# Fitting a minibinder to phosphoribosylformylglycinamidine synthase

A tryptophan sits near one end of an exposed strand in phosphoribosylformylglycinamidine synthase from a Chloroflexota bacterium. The starting design, a 67-residue minibinder, laid its own first strand along this edge and rested a helix on the target's helices to either side. All structures and binding changes here were computed by a model, not measured.

Target sequence: MHRIEVFPKRYLPDTKGLGLVKEVIDLGITAVSDIRVVDIYWLDADLTSDELELICRGLLADPVTQEYQYDRDSRGGDGYHVI

Starting binder: MSLKEFLERYSAGGKHYLVRFYDKNGEPIIIMEVVIHKGILRLIVREAKDEELFEELLKIVDRFFSN

The predicted pose of the binder on its target:
């Protein structure tokens, strides 16, 4: 099982984050100044680092606008869900 | 193979987003996970320093990702 994060390059706008923060501000919520959104892909496959790199660069991330990281933080796999 | 075909074959548990909310000092104050699976949206609070604030933000996130 692999966890892949895909997110906008540094200095490029986070379009989902900007849309969300606009709605937050429009409702008068001033405690929040910035919102950042990371696309998360969980893959149920046995992949090498070379295969993960190819998938991220060639399929999951837009190489012009996005960056990626995979399996960076093994702690992140233990989140809980609302059912 | 396309992204859709790849995700249909290998992805687990639908589409996930990690949403981090920051204050004016750049400190994260709320972290939510958004899971969209088979047309159902679930919101999971991973970190929240202000419970009243997170309740207001849940409604906004639900609306934003439901469409």

## Trial 1: Tyr10 to Met, Lys15 to Phe, His16 to Tyr, Ile44 to Ser

The binder's Tyr10 met the target's Asp44 and Ala45, Lys15 its Asp39 and Tyr41, and His16 its Ile40 and Trp42; Ile44 was peripheral. Together the mutations were predicted to be neutral and were dropped. Both new aromatics kept the old partners, while Met10 traded a backbone hydrogen bond for packing on the target's Tyr41 and Leu43.

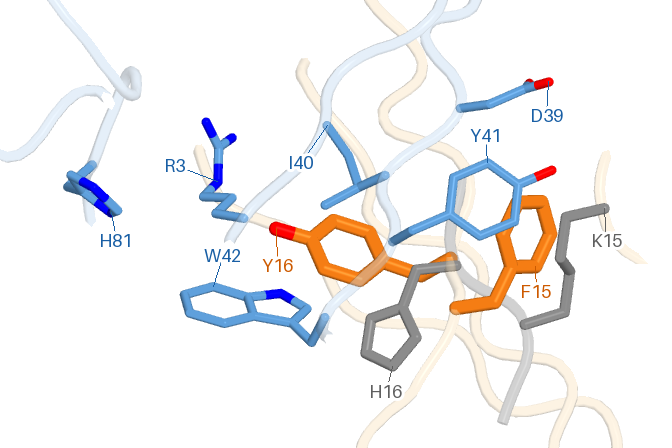
His16 to Tyr and Lys15 to Phe near the target's Asp39 to Trp42, with old side chains gray, new ones orange and target residues blue. Here and below, any dashes link polar atoms that lie close in one sampled model; the text follows the consensus of the predictions, so the two can differ.

## Trial 2: Met1 to Pro, Ala12 to Ile

The binder's Met1 grazed the target's Leu59, while Ala12 touched the target's Met1 and made a backbone hydrogen bond with its Trp42. Computed binding held level, and neither mutation was kept. Ile12 added packing on the target's Trp42 and Asp44, to no evident benefit.

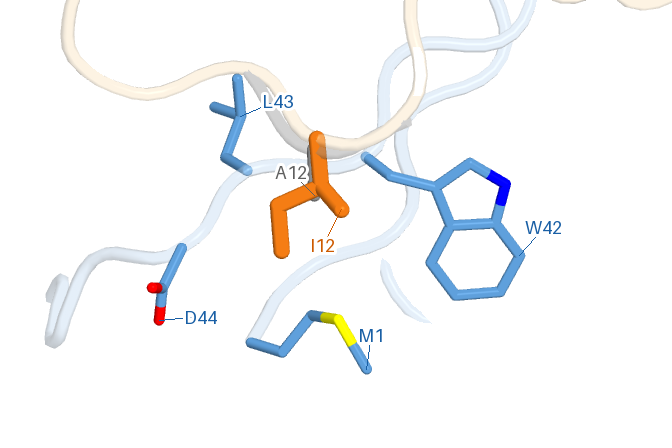
Ala12 to Ile beside the target's Met1, Trp42 and Asp44.

## Trial 3: Ser11 to Gly, Leu57 to Phe

The binder's Ser11 hardly reached the target's Trp42 and Leu43, and Leu57 rested on its Val24 and Val32. This pair came out ahead in the prediction and was carried forward. Phe57 lay against the target's Ile29 and Val32. A larger ring may fill that hydrophobic patch better, though Gly11 could also have contributed.

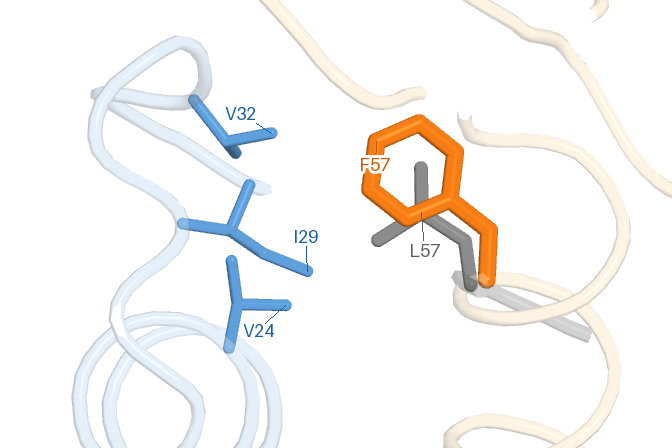
Leu57 to Phe among the target's Val24, Ile29 and Val32.

## Trial 4: His16 to Arg, Glu56 to Arg

The binder's His16 lay on the target's Ile40 and Trp42, and Glu56 now only brushed its Leu27 and Ile29. Computed binding went down relative to the best design so far, so both were discarded. Arg16 kept the old contacts, and Arg56 touched the target's Ile29 and hydrogen-bonded to its Leu27 backbone. These contacts do not explain the loss.

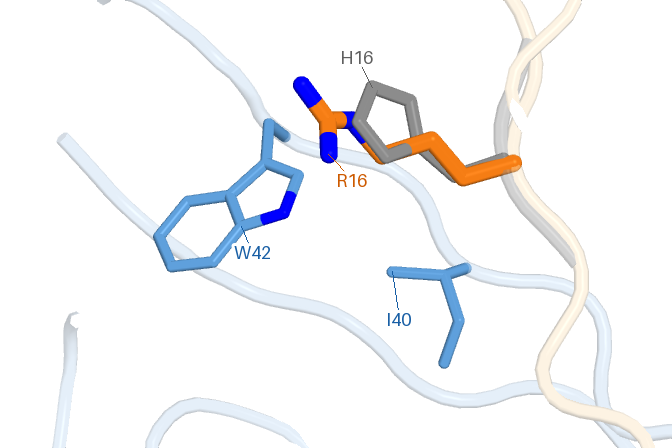
His16 to Arg beside the target's Ile40 and Trp42.

## Trial 5: Leu3 to Lys, Ala12 to Ile, His16 to Arg, Glu47 to Lys

The binder's Leu3 touched the target's Leu59, Ala12 and His16 both met its Trp42, and Glu47 skimmed its Asp78 and Gly79. The set was predicted to be beneficial and became the best design so far.

Lys3 packed on the target's Tyr41, Leu59 and Leu60, hydrogen-bonding to Tyr41 and the Leu60 backbone. Ile12 and Arg16 sat as in earlier trials, and Lys47 had no lasting contact. Lysine's greasy stem and polar tip plausibly suit this spot, but no mutation was isolated.

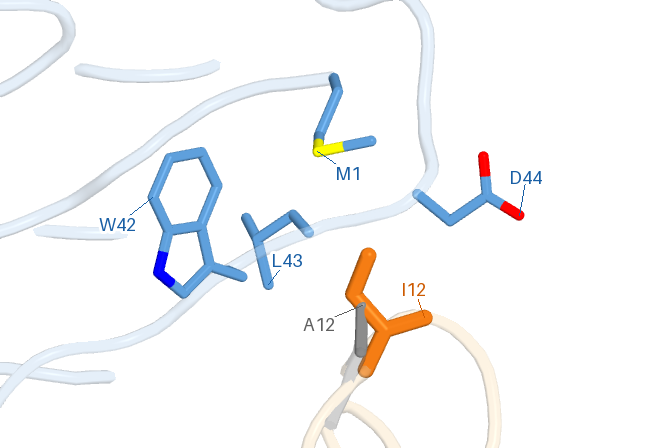
Ala12 to Ile against the target's Met1, Trp42 and Asp44.

## Trial 6: Lys4 to Glu, Glu56 to Arg

The binder's Lys4 had no stable partner, and Glu56 sat at the fringe of the target's Leu27 and Ile29. The model judged this variant less likely to bind, and it was set aside. Glu4 stayed free, and Arg56 again bonded to the target's Leu27 backbone. Appearing in both this setback and trial 4 made Arg56 a suspect, though the mechanism was unclear.

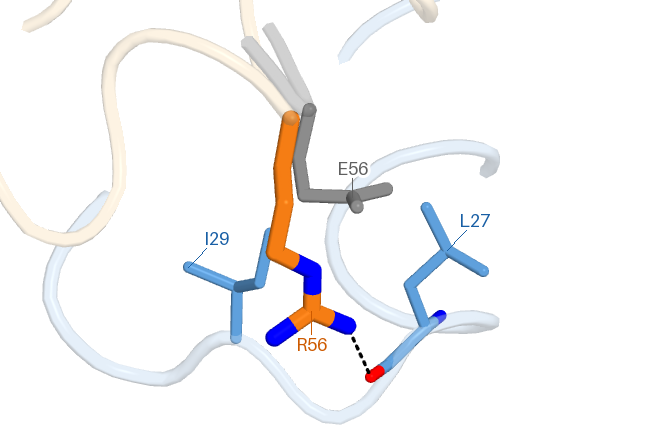
Glu56 to Arg near the target's Leu27 and Ile29.

## Trial 7: Leu7 to Phe, Phe64 to Trp

The binder's Leu7 packed on the target's Tyr41 and Leu60, and Phe64 on its Lys16, Gly19 and Leu20. The pair came out behind in the prediction and was dropped. Trp64 added a hydrogen bond to the target's Glu23, but Phe7 swapped the target's Leu60 for Leu43, and the binder's Lys3 lost its bond to Tyr41. The extra bulk may have disturbed a close fit.

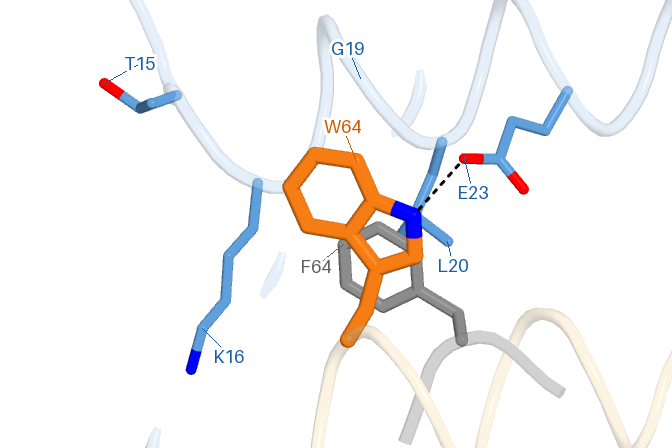
Phe64 to Trp by the target's Lys16, Gly19, Leu20 and Glu23.

## Trial 8: Tyr22 to Arg, Asp23 to Glu

The binder's Tyr22 paired through its backbone with the target's Ser33 and Asp34 and lay on its Asp34 and Arg36; Asp23 also bonded to Ser33. Computed binding fell sharply, and neither mutation survived. The binder shifted, with Arg22 pairing with the target's Ala31 and Glu23 losing contact. The mutations probably unseated this end of the strand, perhaps partly through repulsion from the target's Arg36.

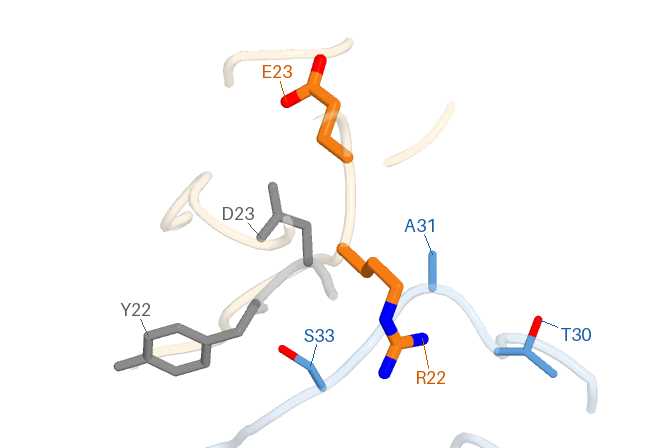
Tyr22 to Arg and Asp23 to Glu near the target's Thr30, Ala31 and Ser33, with the old binder laid onto the new pose.

## Trial 9: Val19 to Asp, Arg20 to Ser

The binder's Val19 rested on the target's Val37, while Arg20 paired with its Arg36 backbone, close to the like-charged Arg72. These mutations were predicted to be strongly deleterious and were rejected. The model could no longer place the binder reliably. Forcing a charge against valine is a likely cause, though Ser20 may also have weakened the strand.

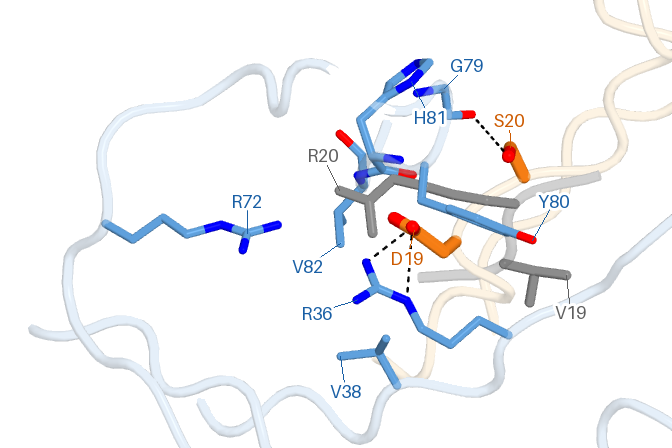
Val19 to Asp and Arg20 to Ser near the target's Arg36, Val38 and Arg72.

## Trial 10: Arg20 to Glu, Glu51 to His

The binder's Arg20 bonded to the target's Arg36 backbone, and Glu51 had no regular partner. Predicted binding was essentially unchanged, so the best design so far stood. Glu20 kept the backbone bond and removed the like-charge pairing with the target's Arg72, while His51 grazed its Ala31. That repulsion seemingly cost little.

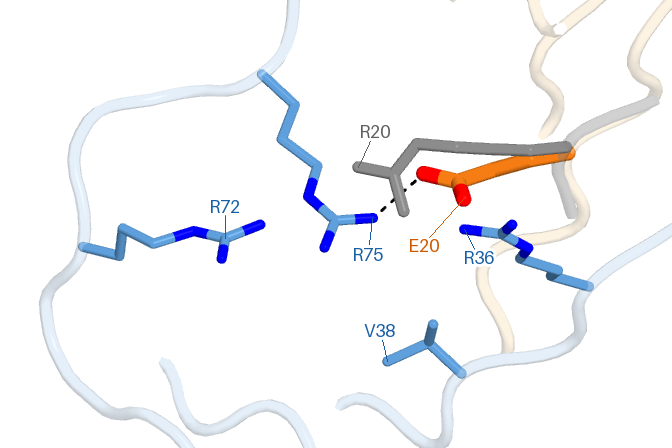
Arg20 to Glu near the target's Arg36, Arg72 and Arg75.

## Trial 11: Leu18 to Tyr, Ile31 to Arg

The binder's Leu18 paired with the target's Val38 backbone and packed on its Ile40; Ile31 made no steady contact. Computed binding went down, and the pair was discarded. Tyr18 kept the backbone bond but lost the packing with nothing in return, which may account for the drop. Arg31, still out of contact, could also have strained the binder's fold.

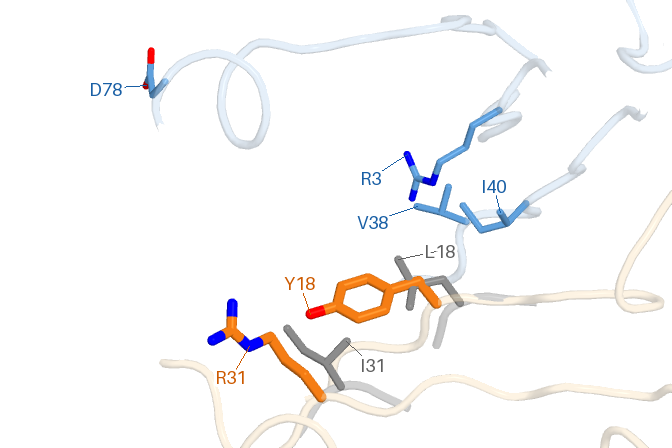
Leu18 to Tyr and Ile31 to Arg, with the target's Arg3, Val38 and Ile40.

## Trial 12: Pro28 to Val, Leu43 to Ile

Neither the binder's Pro28 nor its Leu43 touched the target consistently. By the model, the variant was more likely to bind, and both mutations were kept. The new side chains also stayed clear, but the binder's Tyr17 gained contact with the target's Lys16, and Tyr22 another bond to its Ser33. The effect was probably indirect, since valine and isoleucine favor strands and may have steadied the binder's sheet.

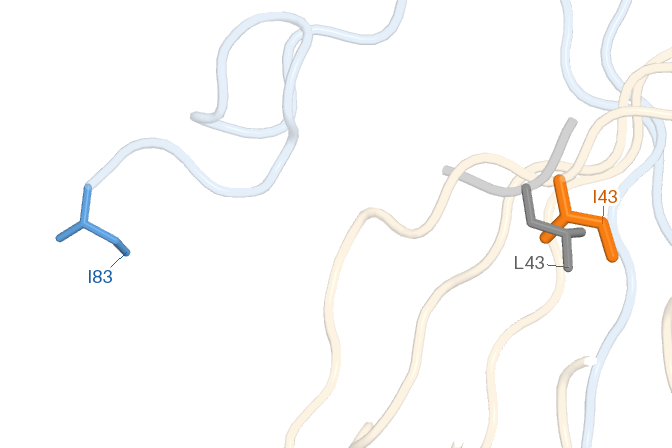
The binder's Leu43 to Ile near the target's Ile83.

## Trial 13: Lys3 to Phe, Arg20 to Trp

The binder's Lys3 packed and hydrogen-bonded around the target's Tyr41 and Leu60, and Arg20 paired with its Arg36. The prediction put this variant behind the best design so far, which stayed. Trp20 reached the target's Asp78 and Tyr80. Phe3 kept lysine's packing but lost its hydrogen bonds, a plausible source of the decline.

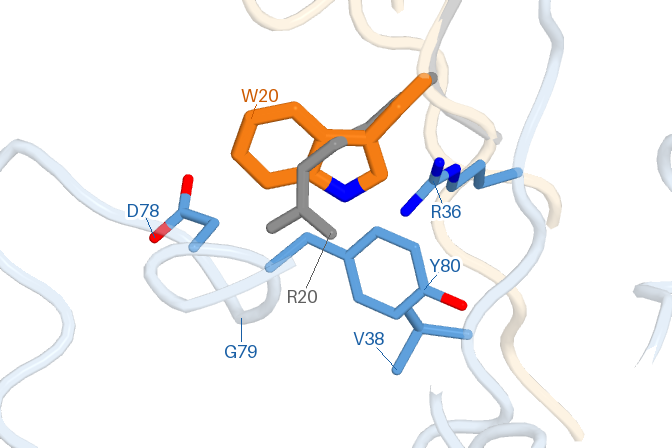
Arg20 to Trp by the target's Arg36, Asp78 and Tyr80.

## Trial 14: Lys3 to Ile, Tyr22 to Phe

The binder's Lys3 bonded to the target's Tyr41 and Leu60, while Tyr22 held its Ser33, Asp34 and Arg36. The mutations were predicted to be deleterious and were dropped. Phe22 preserved all of tyrosine's contacts, whereas Ile3 packed without hydrogen bonding. Together with trial 13, this suggested that lysine's polar tip mattered.

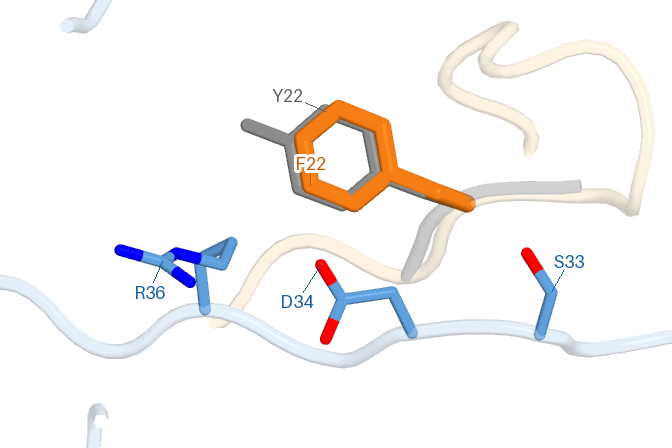
Tyr22 to Phe beside the target's Ser33, Asp34 and Arg36.

## Trial 15: Ile60 to Met, Phe64 to Tyr

The binder's Ile60 sat on the target's Glu23, Val24 and Leu27, and Phe64 covered its Lys16, Gly19 and Leu20. This pair came out far behind in the prediction and was rejected. Met60 moved to the target's Leu27 and Ile29, and Tyr64 left its old site for Leu27. The helix apparently slid, perhaps because the longer methionine or the added hydroxyl fitted poorly.

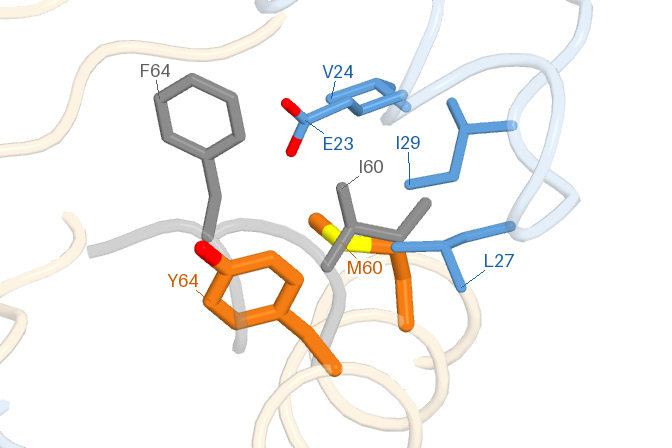
Ile60 to Met and Phe64 to Tyr by the target's Glu23, Val24, Leu27 and Ile29, with the old binder laid onto the new pose.

## Trial 16: Ile60 to Val, Arg63 to Ile

The binder's Ile60 packed on the target's Glu23, Val24 and Leu27, and Arg63 formed a salt bridge with that glutamate. Computed binding declined, so neither mutation was kept. Val60 no longer reached the target's Glu23, and Ile63 had no stable contact. Losing both the packing and the charge partner there probably hurt.

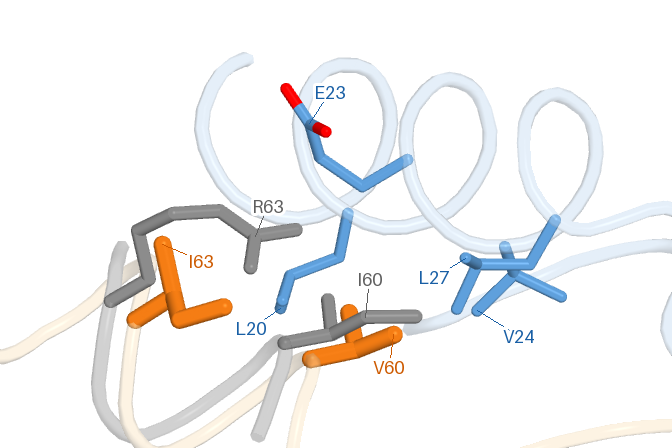
Ile60 to Val and Arg63 to Ile near the target's Glu23, Val24 and Leu27.

## Trial 17: Leu18 to Lys, Phe57 to Tyr

The binder's Leu18 touched the target's Ile40, and Phe57 now lay on its Val24, Ile29 and Val32. The prediction was a tie, and the best design so far stayed. Tyr57 lost the target's Val24. Lys18 lost Ile40 and approached the target's Arg3 and Arg72, but a new salt bridge to its Glu5 may have compensated.

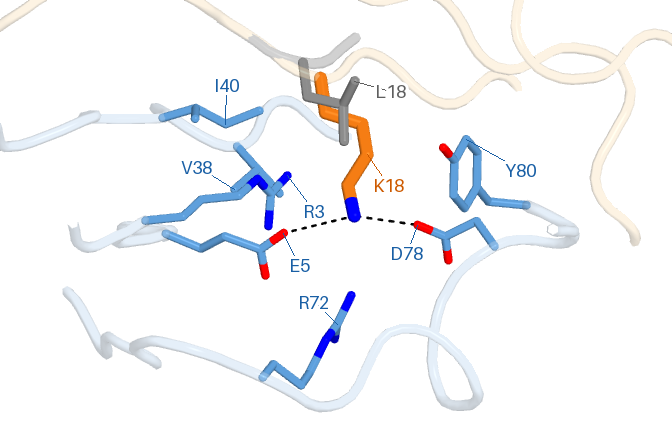
Leu18 to Lys near the target's Arg3, Glu5, Ile40 and Arg72.

## The resulting design

The overall best came from trial 12 and carried Leu3 to Lys, Ser11 to Gly, Ala12 to Ile, His16 to Arg, Pro28 to Val, Leu43 to Ile, Glu47 to Lys and Leu57 to Phe. Its interface was confidently modelled, and its predicted binding was far better than the start's.

Final binder: MSKKEFLERYGIGGKRYLVRFYDKNGEVIIIMEVVIHKGILRIIVRKAKDEELFEEFLKIVDRFFSN

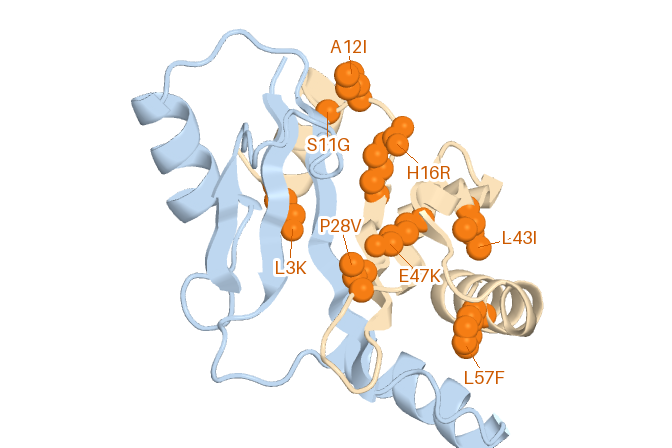
The final complex, with the target pale blue, the binder pale orange and side chains that differ from the start as orange spheres.

## What this target wants

The predictions favor a binder strand paired with the target's edge from Ser33 to Trp42, with a hydrophobic residue at binder position 19 and an aromatic ring at 22. On the binder's first helix, they favor lysine at 3, which both packs and hydrogen-bonds, and leucine at 7. On the second, they favor Phe57, Ile60 and Phe64 over the target's hydrophobic patch, with Arg63 meeting its Glu23.

Mutations came in groups, so individual blame is uncertain. Still, the predictions argue against a charge at binder position 19 or 22, arginine at 56, a purely hydrophobic residue at 3, and larger rings at 64. Added contacts alone did not reliably improve computed binding.